Designing a nanobody against ArsD

The target was the arsenical resistance operon transcriptional repressor ArsD, from the Asgard group: MKDIKKRKHKMNELIIFEMDLTGGTCGFPAPIPGLKPADQIRNELIRRNRIINNLKSTFNIEIERIFLKNVSFLNNEIVKNFIFNQGIDAMPVFLLDGNKIVHHGSFPDLDIISQILSKEIPKKSE

The starting nanobody, numbered sequentially along its chain, was: QVQLQESGGGLVQAGGSLRLSCAASGSSSVIKTMGWYRQAPGKQREFVAISIKDVNLYAGSVKGRFTISRDNAKNTVYLQMNSLEPEDTAVYYCNVFHQGIDYWGQGTQVTVSA

In silico complex, binder last:
Amino acid sequence: MKDIKKRKHKMNELIIFEMDLTGGTCGFPAPIPGLKPADQIRNELIRRNRIINNLKSTFNIEIERIFLKNVSFLNNEIVKNFIFNQGIDAMPVFLLDGNKIVHHGSFPDLDIISQILSKEIPKKSE
Amino acid sequence: QVQLQESGGGLVQAGGSLRLSCAASGSSSVIKTMGWYRQAPGKQREFVAISIKDVNLYAGSVKGRFTISRDNAKNTVYLQMNSLEPEDTAVYYCNVFHQGIDYWGQGTQVTVSA
Repeated sequence: MKDIKKRKHKMNELIIFEMDLTGGTCGFPAPIPGLKPADQIRNELIRRNRIINNLKSTFNIEIERIFLKNVSFLNNEIVKNFIFNQGIDAMPVFLLDGNKIVHHGSFPDLDIISQILSKEIPKKSE
Repeated sequence: QVQLQESGGGLVQAGGSLRLSCAASGSSSVIKTMGWYRQAPGKQREFVAISIKDVNLYAGSVKGRFTISRDNAKNTVYLQMNSLEPEDTAVYYCNVFHQGIDYWGQGTQVTVSA
């Protein structure tokens, strides 16, 4: 228990603070002609999940997702204050190790998020 | 099961004010997350304001004009809408997130004339 907790505690942690897309489109791209809004939302949810899974595969990192409606959203003073000052359109927010916002305002493709994280933490060894 | 009833919509001239109310019933526990969304014709539903415990957050387009508030004894959330613009015309929906489930009201029409 102690050794596992030390290793897990030393592990980098990424928390992604997100809007629930099913209840709104704040920060969502403009409608795509010929594609139903529900399909756009579903495709975006799938895309985000795939990116998260690939990041866990690439980096030695724990990833947590916190959605706006969840009361645990309020547990992080840095992100709460950031959104209060910048507005809700600053979401999603990517918080590294509980203290550094490394990205906000979009959920970028895997290559961009990987570049951002590579500046901060090492990739897994092969 | 949570049931929601919105009221307070209507027709108002630009620059006017309206106050929306949403009463939640059917829950024996305190509802911590209540909010407002809106949908204009031909547009996707969009976030307006949310109250999470004692923290209130707003969409940028309404910040400074709209104020969300709540009465926990009545399980009721309010949206005070000031300085209304024609672009605020929409059906306004009350939302409650409780025990992992979203509940939605039937919606109330707000129409802002030039």

Every structure and binding outcome here was predicted by computation, and none was measured.

1. We began with I50V+D102S. The binder's Ile50, in CDR2, rested against target Leu68 and Lys69, while its CDR3 Asp102 formed a salt bridge with Lys69 near the like-charged target Asp20. The prediction was a large setback. Val50 only grazed Leu68, Ser102 found no steady partner, and binder Tyr37 and Asn95 also let go of Lys69. A loosened grip on that lysine probably mattered, though either mutation could have been responsible.

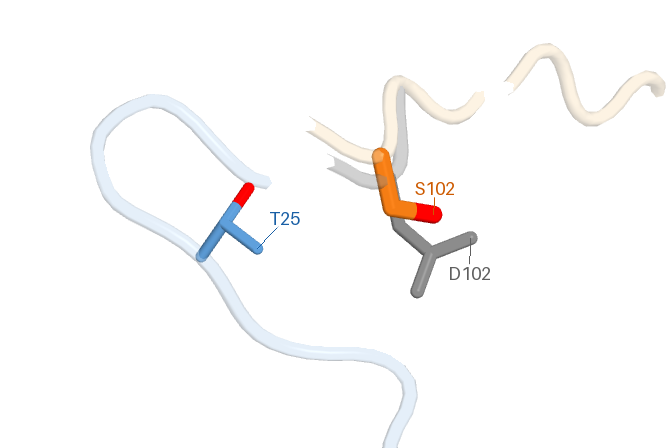
D102S near target Thr25, with the old binder laid onto the new pose; close-ups show old side chains in gray, new ones in orange and target residues in blue. Throughout, dashed lines are the polar contacts of just the one model drawn; the text counts only contacts that most of the models share.

2. Next came L57M+F97Y. The binder's Leu57, in CDR2, lay against target Ile83 and Ile88, and its CDR3 Phe97 against Lys69. The predicted interaction was essentially unaffected, so we kept the starting design. Met57 retained both isoleucines and added target Phe73, while Tyr97 stayed on Lys69. These conservative replacements apparently did the same jobs.

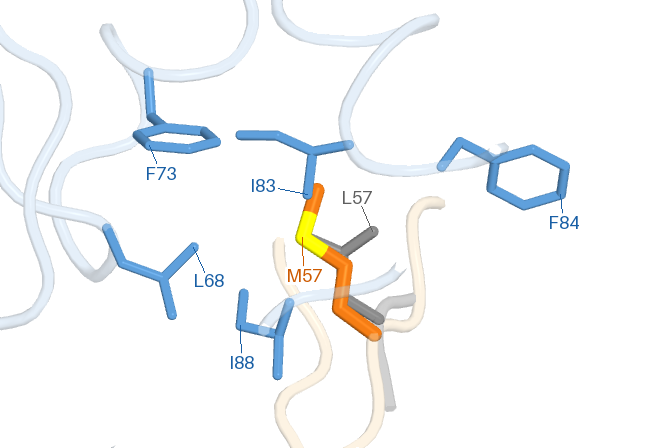
L57M among target Leu68, Phe73, Ile83, Phe84 and Ile88.

3. F97Y+D102R changed two binder residues that met target Lys69, one by packing and one by charge. With these in place, predicted engagement was far worse than for the starting design. No reliable binding arrangement emerged. Since Tyr97 had been tolerated in round 2, suspicion fell on Arg102, which would replace attraction to the lysine with repulsion.

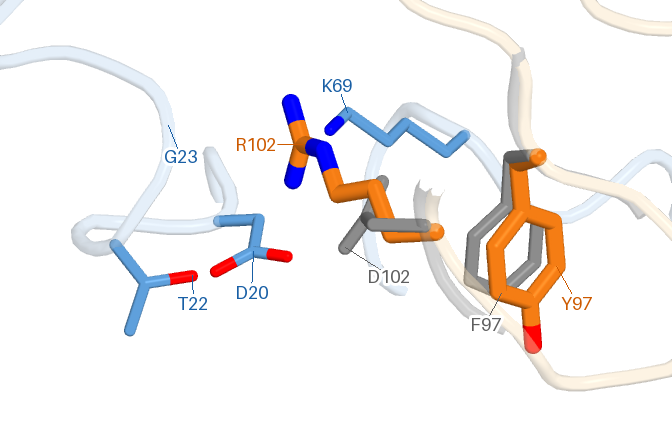
F97Y+D102R laid onto the earlier pose, near target Asp20 and Lys69.

4. I50L+N95Y+F97P altered three binder contacts with target Lys69: the packing of Ile50 and Phe97, and a hydrogen bond from Asn95 in CDR3. The modelled interface became much weaker. Pro97 still touched the lysine, but Leu50 kept only Leu68, Tyr95 merely brushed Asp20 and Lys69, and binder Thr33 and Tyr37 stopped packing against Lys69. The lysine's surroundings seemed disrupted, with no single mutation identifiable as the cause.

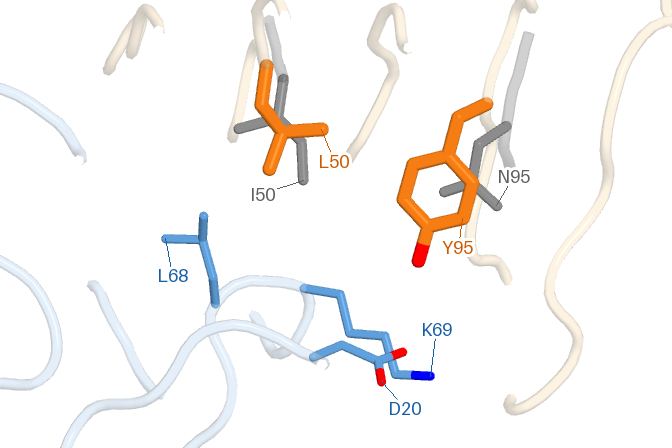
I50L+N95Y beside target Asp20, Leu68 and Lys69.

5. We then tried T33H+Y58G+N95I. The binder's Thr33, in CDR1, packed against target Lys69 and hydrogen-bonded to its backbone; Asn95 also bonded to Lys69, and CDR2 Tyr58 skimmed target Ile88. Against the starting design, this likely lost on predicted binding, by a wide margin. The complex could not be placed with confidence. Disturbing both hydrogen bonds was one possible reason, and glycine might also have loosened CDR2.

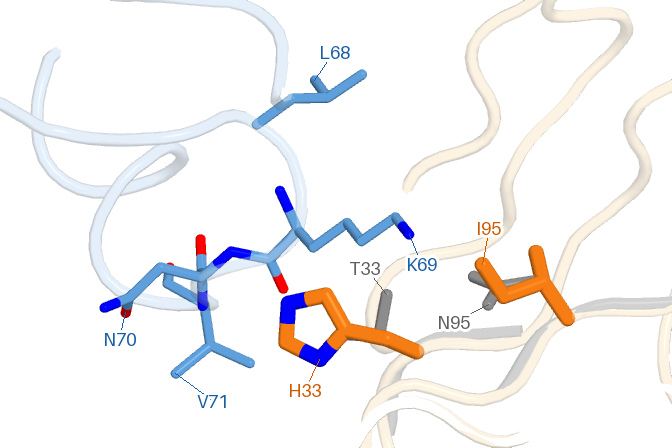
T33H+N95I laid onto the earlier pose, beside target Leu68 through Val71.

6. In T33S+I50V+V55L, the binder's Thr33 and Ile50, both touching target Lys69, were shortened, while its CDR2 Val55, touching Leu74, was enlarged. This variant was predicted to engage the target far less strongly than the starting design. Leu55 additionally reached target Phe84, but Ser33 hardly met Lys69 and Val50 held only Leu68. The losses around the lysine probably outweighed any gain.

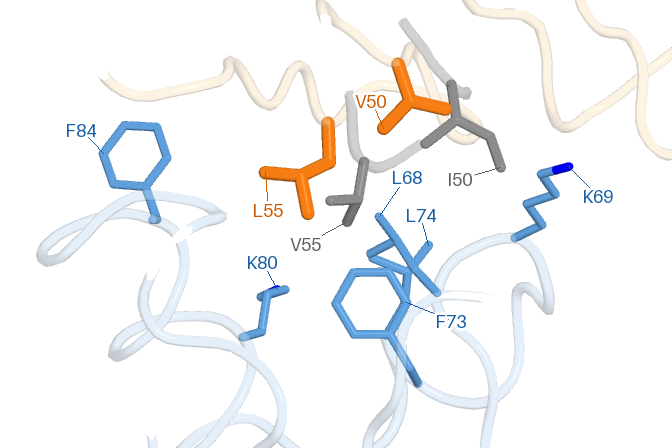
I50V+V55L with target Leu68, Lys69, Leu74 and Phe84.

7. K53Y+L57F+D102K replaced the binder's CDR2 Lys53, which lay across target Val71 and Leu74, its Leu57 on Ile83 and Ile88, and its Asp102, paired with Lys69. The computed result was a major setback. There was no dependable pose to inspect. As in round 3, a positive charge facing Lys69 was a plausible culprit, leaving the two aromatic replacements unjudged.

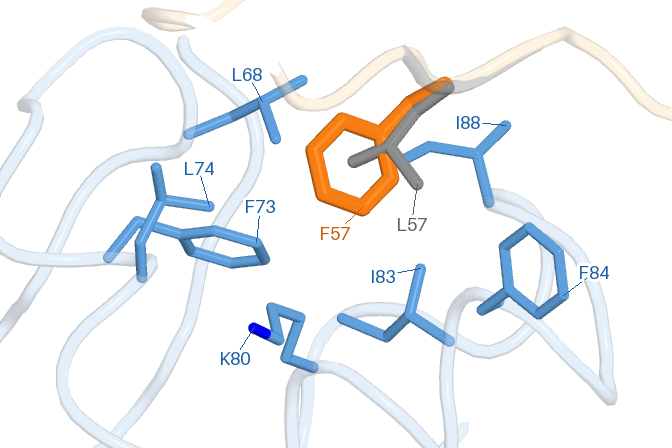
L57F laid onto the earlier pose, near target Leu68, Leu74, Ile83, Phe84 and Ile88.

8. S29F+K32Q+V55W came next. In the binder's CDR1, Ser29 had no steady partner and Lys32 touched target Val71; its Val55 touched only Leu74. The predicted interaction benefited, and this became the best design so far. Phe29 remained out of contact and Gln32 kept Val71, but Trp55 spread across target Leu68, Phe73, Leu74, Lys80 and Phe84. Binder framework residues Gln39 and Trp104 also gained hydrogen bonds to the target backbone. The broad indole covering a largely hydrophobic patch was the likeliest explanation, although it was not tested alone.

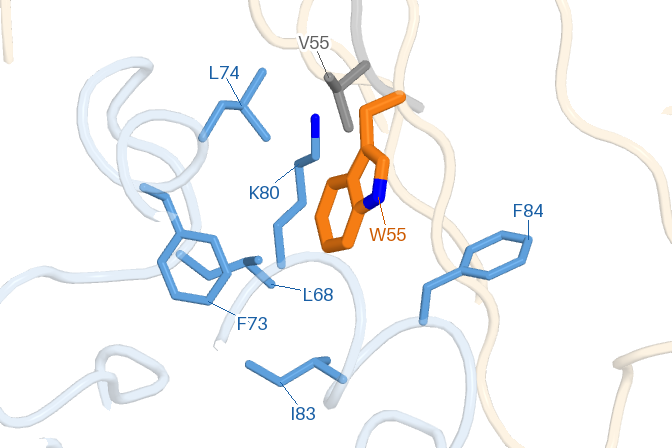
V55W among target Leu68, Phe73, Leu74, Lys80 and Phe84.

9. On that new background, K53A+W55V trimmed the binder's Lys53, on target Val71 and Leu74, and took Trp55 off its patch by restoring valine. With this pair in place, predicted engagement was worse than for the best design so far. Ala53 had no steady contact, Val55 reached only Leu74, and the pose shifted. That was consistent with a useful tryptophan, but losing the lysine's long aliphatic stem could also have contributed.

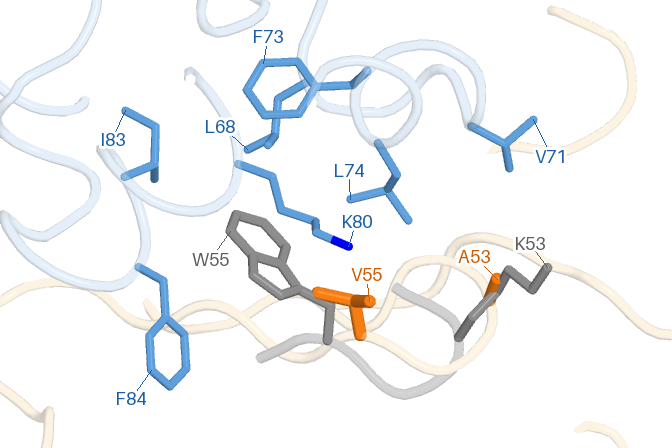
K53A+W55V near target Val71, Phe73, Leu74, Lys80 and Phe84.

10. I52L+Y58F changed the binder's CDR2 Ile52, nestled against target Leu68, Val71 and Leu74, and its Tyr58, at the fringe of Ile88. The modelled interface became neither stronger nor weaker, and the round 8 design stayed. Leu52 kept only Leu74, while Phe58 still just brushed Ile88. The contacts did not explain why the lost packing cost so little, though both side chains kept their general character.

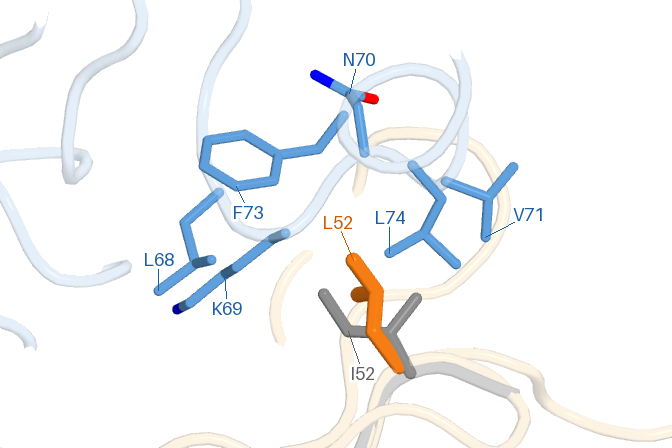
I52L beside target Leu68, Val71 and Leu74.

11. I50E+I52D put acids in place of two binder isoleucines that together covered target Leu68, Lys69, Val71 and Leu74. Against the best design so far, it likely lost heavily on predicted binding. No convincing complex formed in the model. Despite the nearby lysine, this surface was mostly nonpolar, and stripping water from two carboxylates to bury them there would probably be costly.

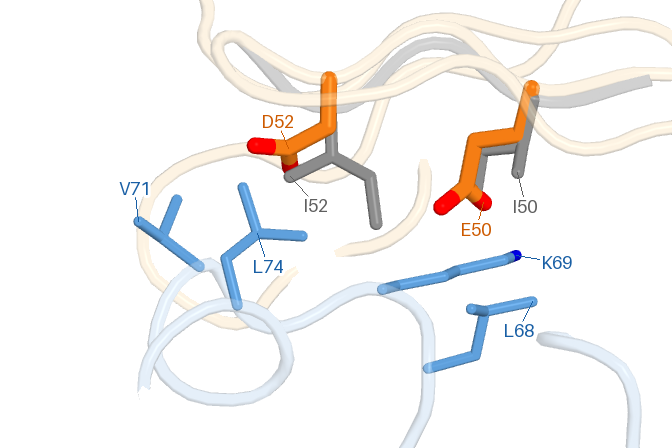
I50E+I52D laid onto the earlier pose, facing target Leu68, Lys69, Val71 and Leu74.

12. L57F+N95Y replaced the binder's Leu57, now touching target Leu68, Ile83 and Ile88, and its Asn95, hydrogen-bonded to Lys69. This variant was predicted to engage the target more strongly, and it became the best design so far. The pose shifted: Phe57 met Leu68, Leu74, Ile83 and Phe84, Tyr95 packed against Lys69, and binder Arg45 gained a backbone hydrogen bond with target Thr25, while Trp55 left Phe73. Added aromatic packing probably helped, though the credit could not be divided. Both mutations had appeared in losing combinations, in rounds 4 and 7, so their company evidently mattered.

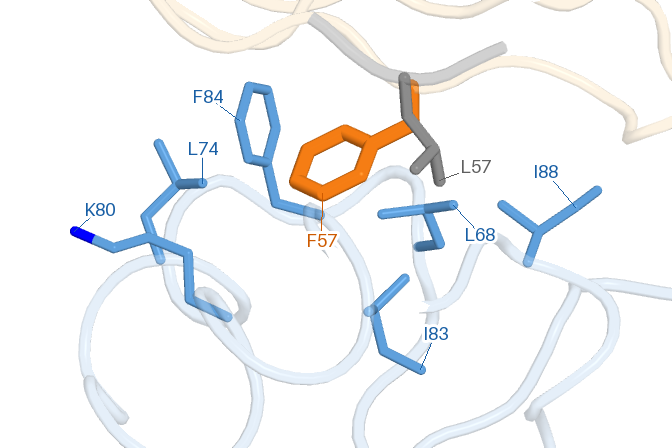
L57F among target Leu68, Leu74, Ile83, Phe84 and Ile88.

13. From there we tried I50V+I52R+Y58F. The binder's Ile50 and Ile52 both touched target Leu68 and Lys69, Ile52 also reached Val71 and Leu74, and Tyr58 skimmed Ile88. The prediction amounted to a severe setback. The binder had no trustworthy placement. Phe58 had been tolerated in round 10, so the likelier causes were the shortened residue 50 and an arginine crowded against nonpolar residues and a positive lysine.

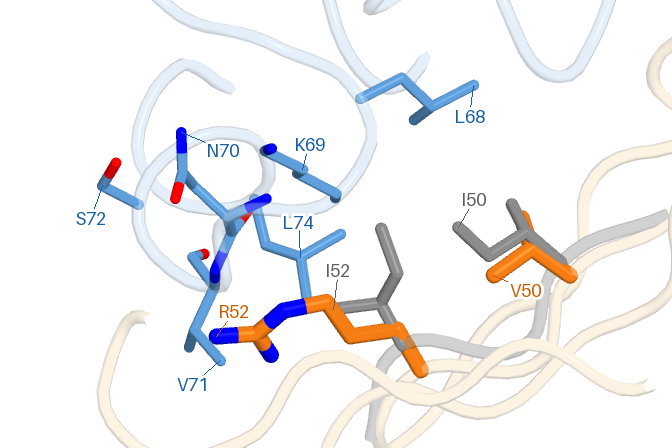
I50V+I52R laid onto the earlier pose, near target Leu68, Lys69, Val71 and Leu74.

14. T33W+F97W enlarged two binder residues flanking target Lys69, the hydrogen-bonding Thr33 and the packing Phe97. The predicted interaction suffered greatly. The binder moved, with Trp33 landing on target Ile83 and Trp97 on Lys80 and Asn81, while contacts with Val71, Gly23 and Pro37 disappeared. There was probably too little room around Lys69 for both indoles.

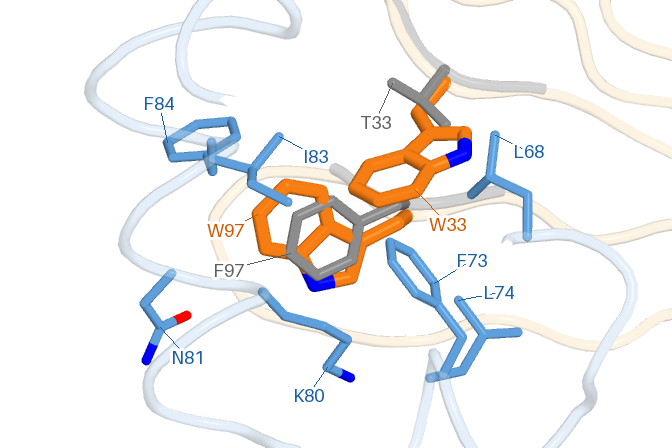
T33W+F97W near target Lys80, Asn81 and Ile83, with the old binder laid onto the new pose.

15. I50E+Y95D+F97E introduced acids at three binder positions that packed against target Lys69, with Ile50 also touching Leu68. With these in place, modelled engagement was far worse than for the best design so far. Asp95 did form a salt bridge with Lys69, and Glu97 touched the lysine, but Glu50 met only Leu68 and binder Phe47 lost its backbone bond to target Thr25. An extra ion pair apparently could not repay the lost nonpolar cover and the clustering of negative charges.

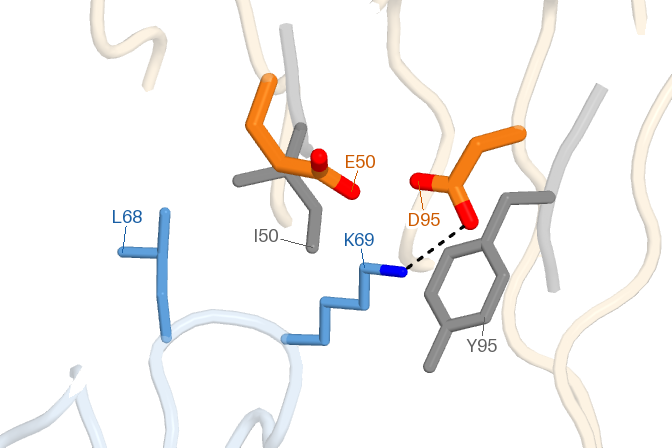
I50E+Y95D beside target Leu68 and Lys69.

16. I50V+Y95V+D102P changed the binder's Ile50, on target Leu68 and Lys69, its Tyr95, on Lys69, and its salt-bridging Asp102. The predicted interface became much weaker. Val50 kept only Leu68, Val95 had no steady partner, and Pro102 just grazed target Thr22. Binder Arg45 and Phe47 also lost their backbone bonds to Thr25. All three positions had released Lys69, which probably explained much of the decline.

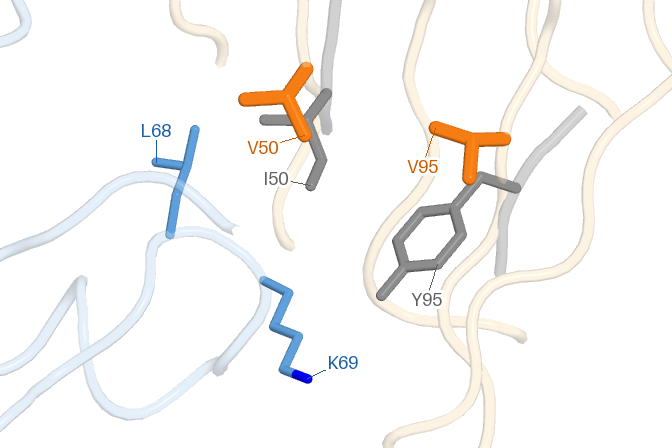
I50V+Y95V beside target Leu68 and Lys69.

The best design overall came from round 12 and carried S29F+K32Q+V55W+L57F+N95Y, with a confidently modelled interface and better predicted binding than the start: QVQLQESGGGLVQAGGSLRLSCAASGSSFVIQTMGWYRQAPGKQREFVAISIKDWNFYAGSVKGRFTISRDNAKNTVYLQMNSLEPEDTAVYYCYVFHQGIDYWGQGTQVTVSA

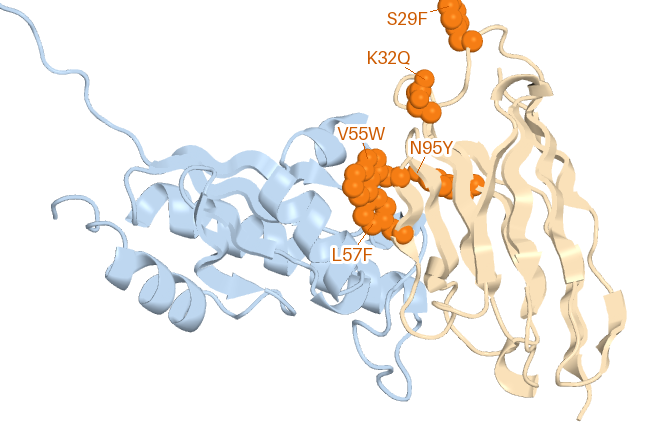
The final complex, with the target pale blue, the binder pale orange and side chains that differ from the start as orange spheres.

So what does this target want? The predictions favored, first, a close fit around its loop residue Lys69. The binder supplied Thr33 for a backbone hydrogen bond, Ile50 for nonpolar packing, aromatic rings at 95 and 97, and Asp102 for a salt bridge, despite nearby target Asp20. Every variant that changed position 33, 50 or 102 fared far worse, although none changed one of them alone.

Second, they favored broad hydrophobic cover of target Leu68, Val71, Leu74, Ile83 and Phe84. Binder Trp55 and Phe57 provided it, alongside isoleucine or leucine at 52 and the stem of Lys53. The framework completed the modelled interface, with binder Arg45 and Phe47 bonding to the backbone of target Thr25.

The predictions argued against a positive charge at binder position 102, charges at 50 or 52, clustered acids around target Lys69, and trimming the lysine's neighbors or crowding it with tryptophans. In these models, extra bulk was best placed on the hydrophobic patch, with the hold on Lys69 preserved.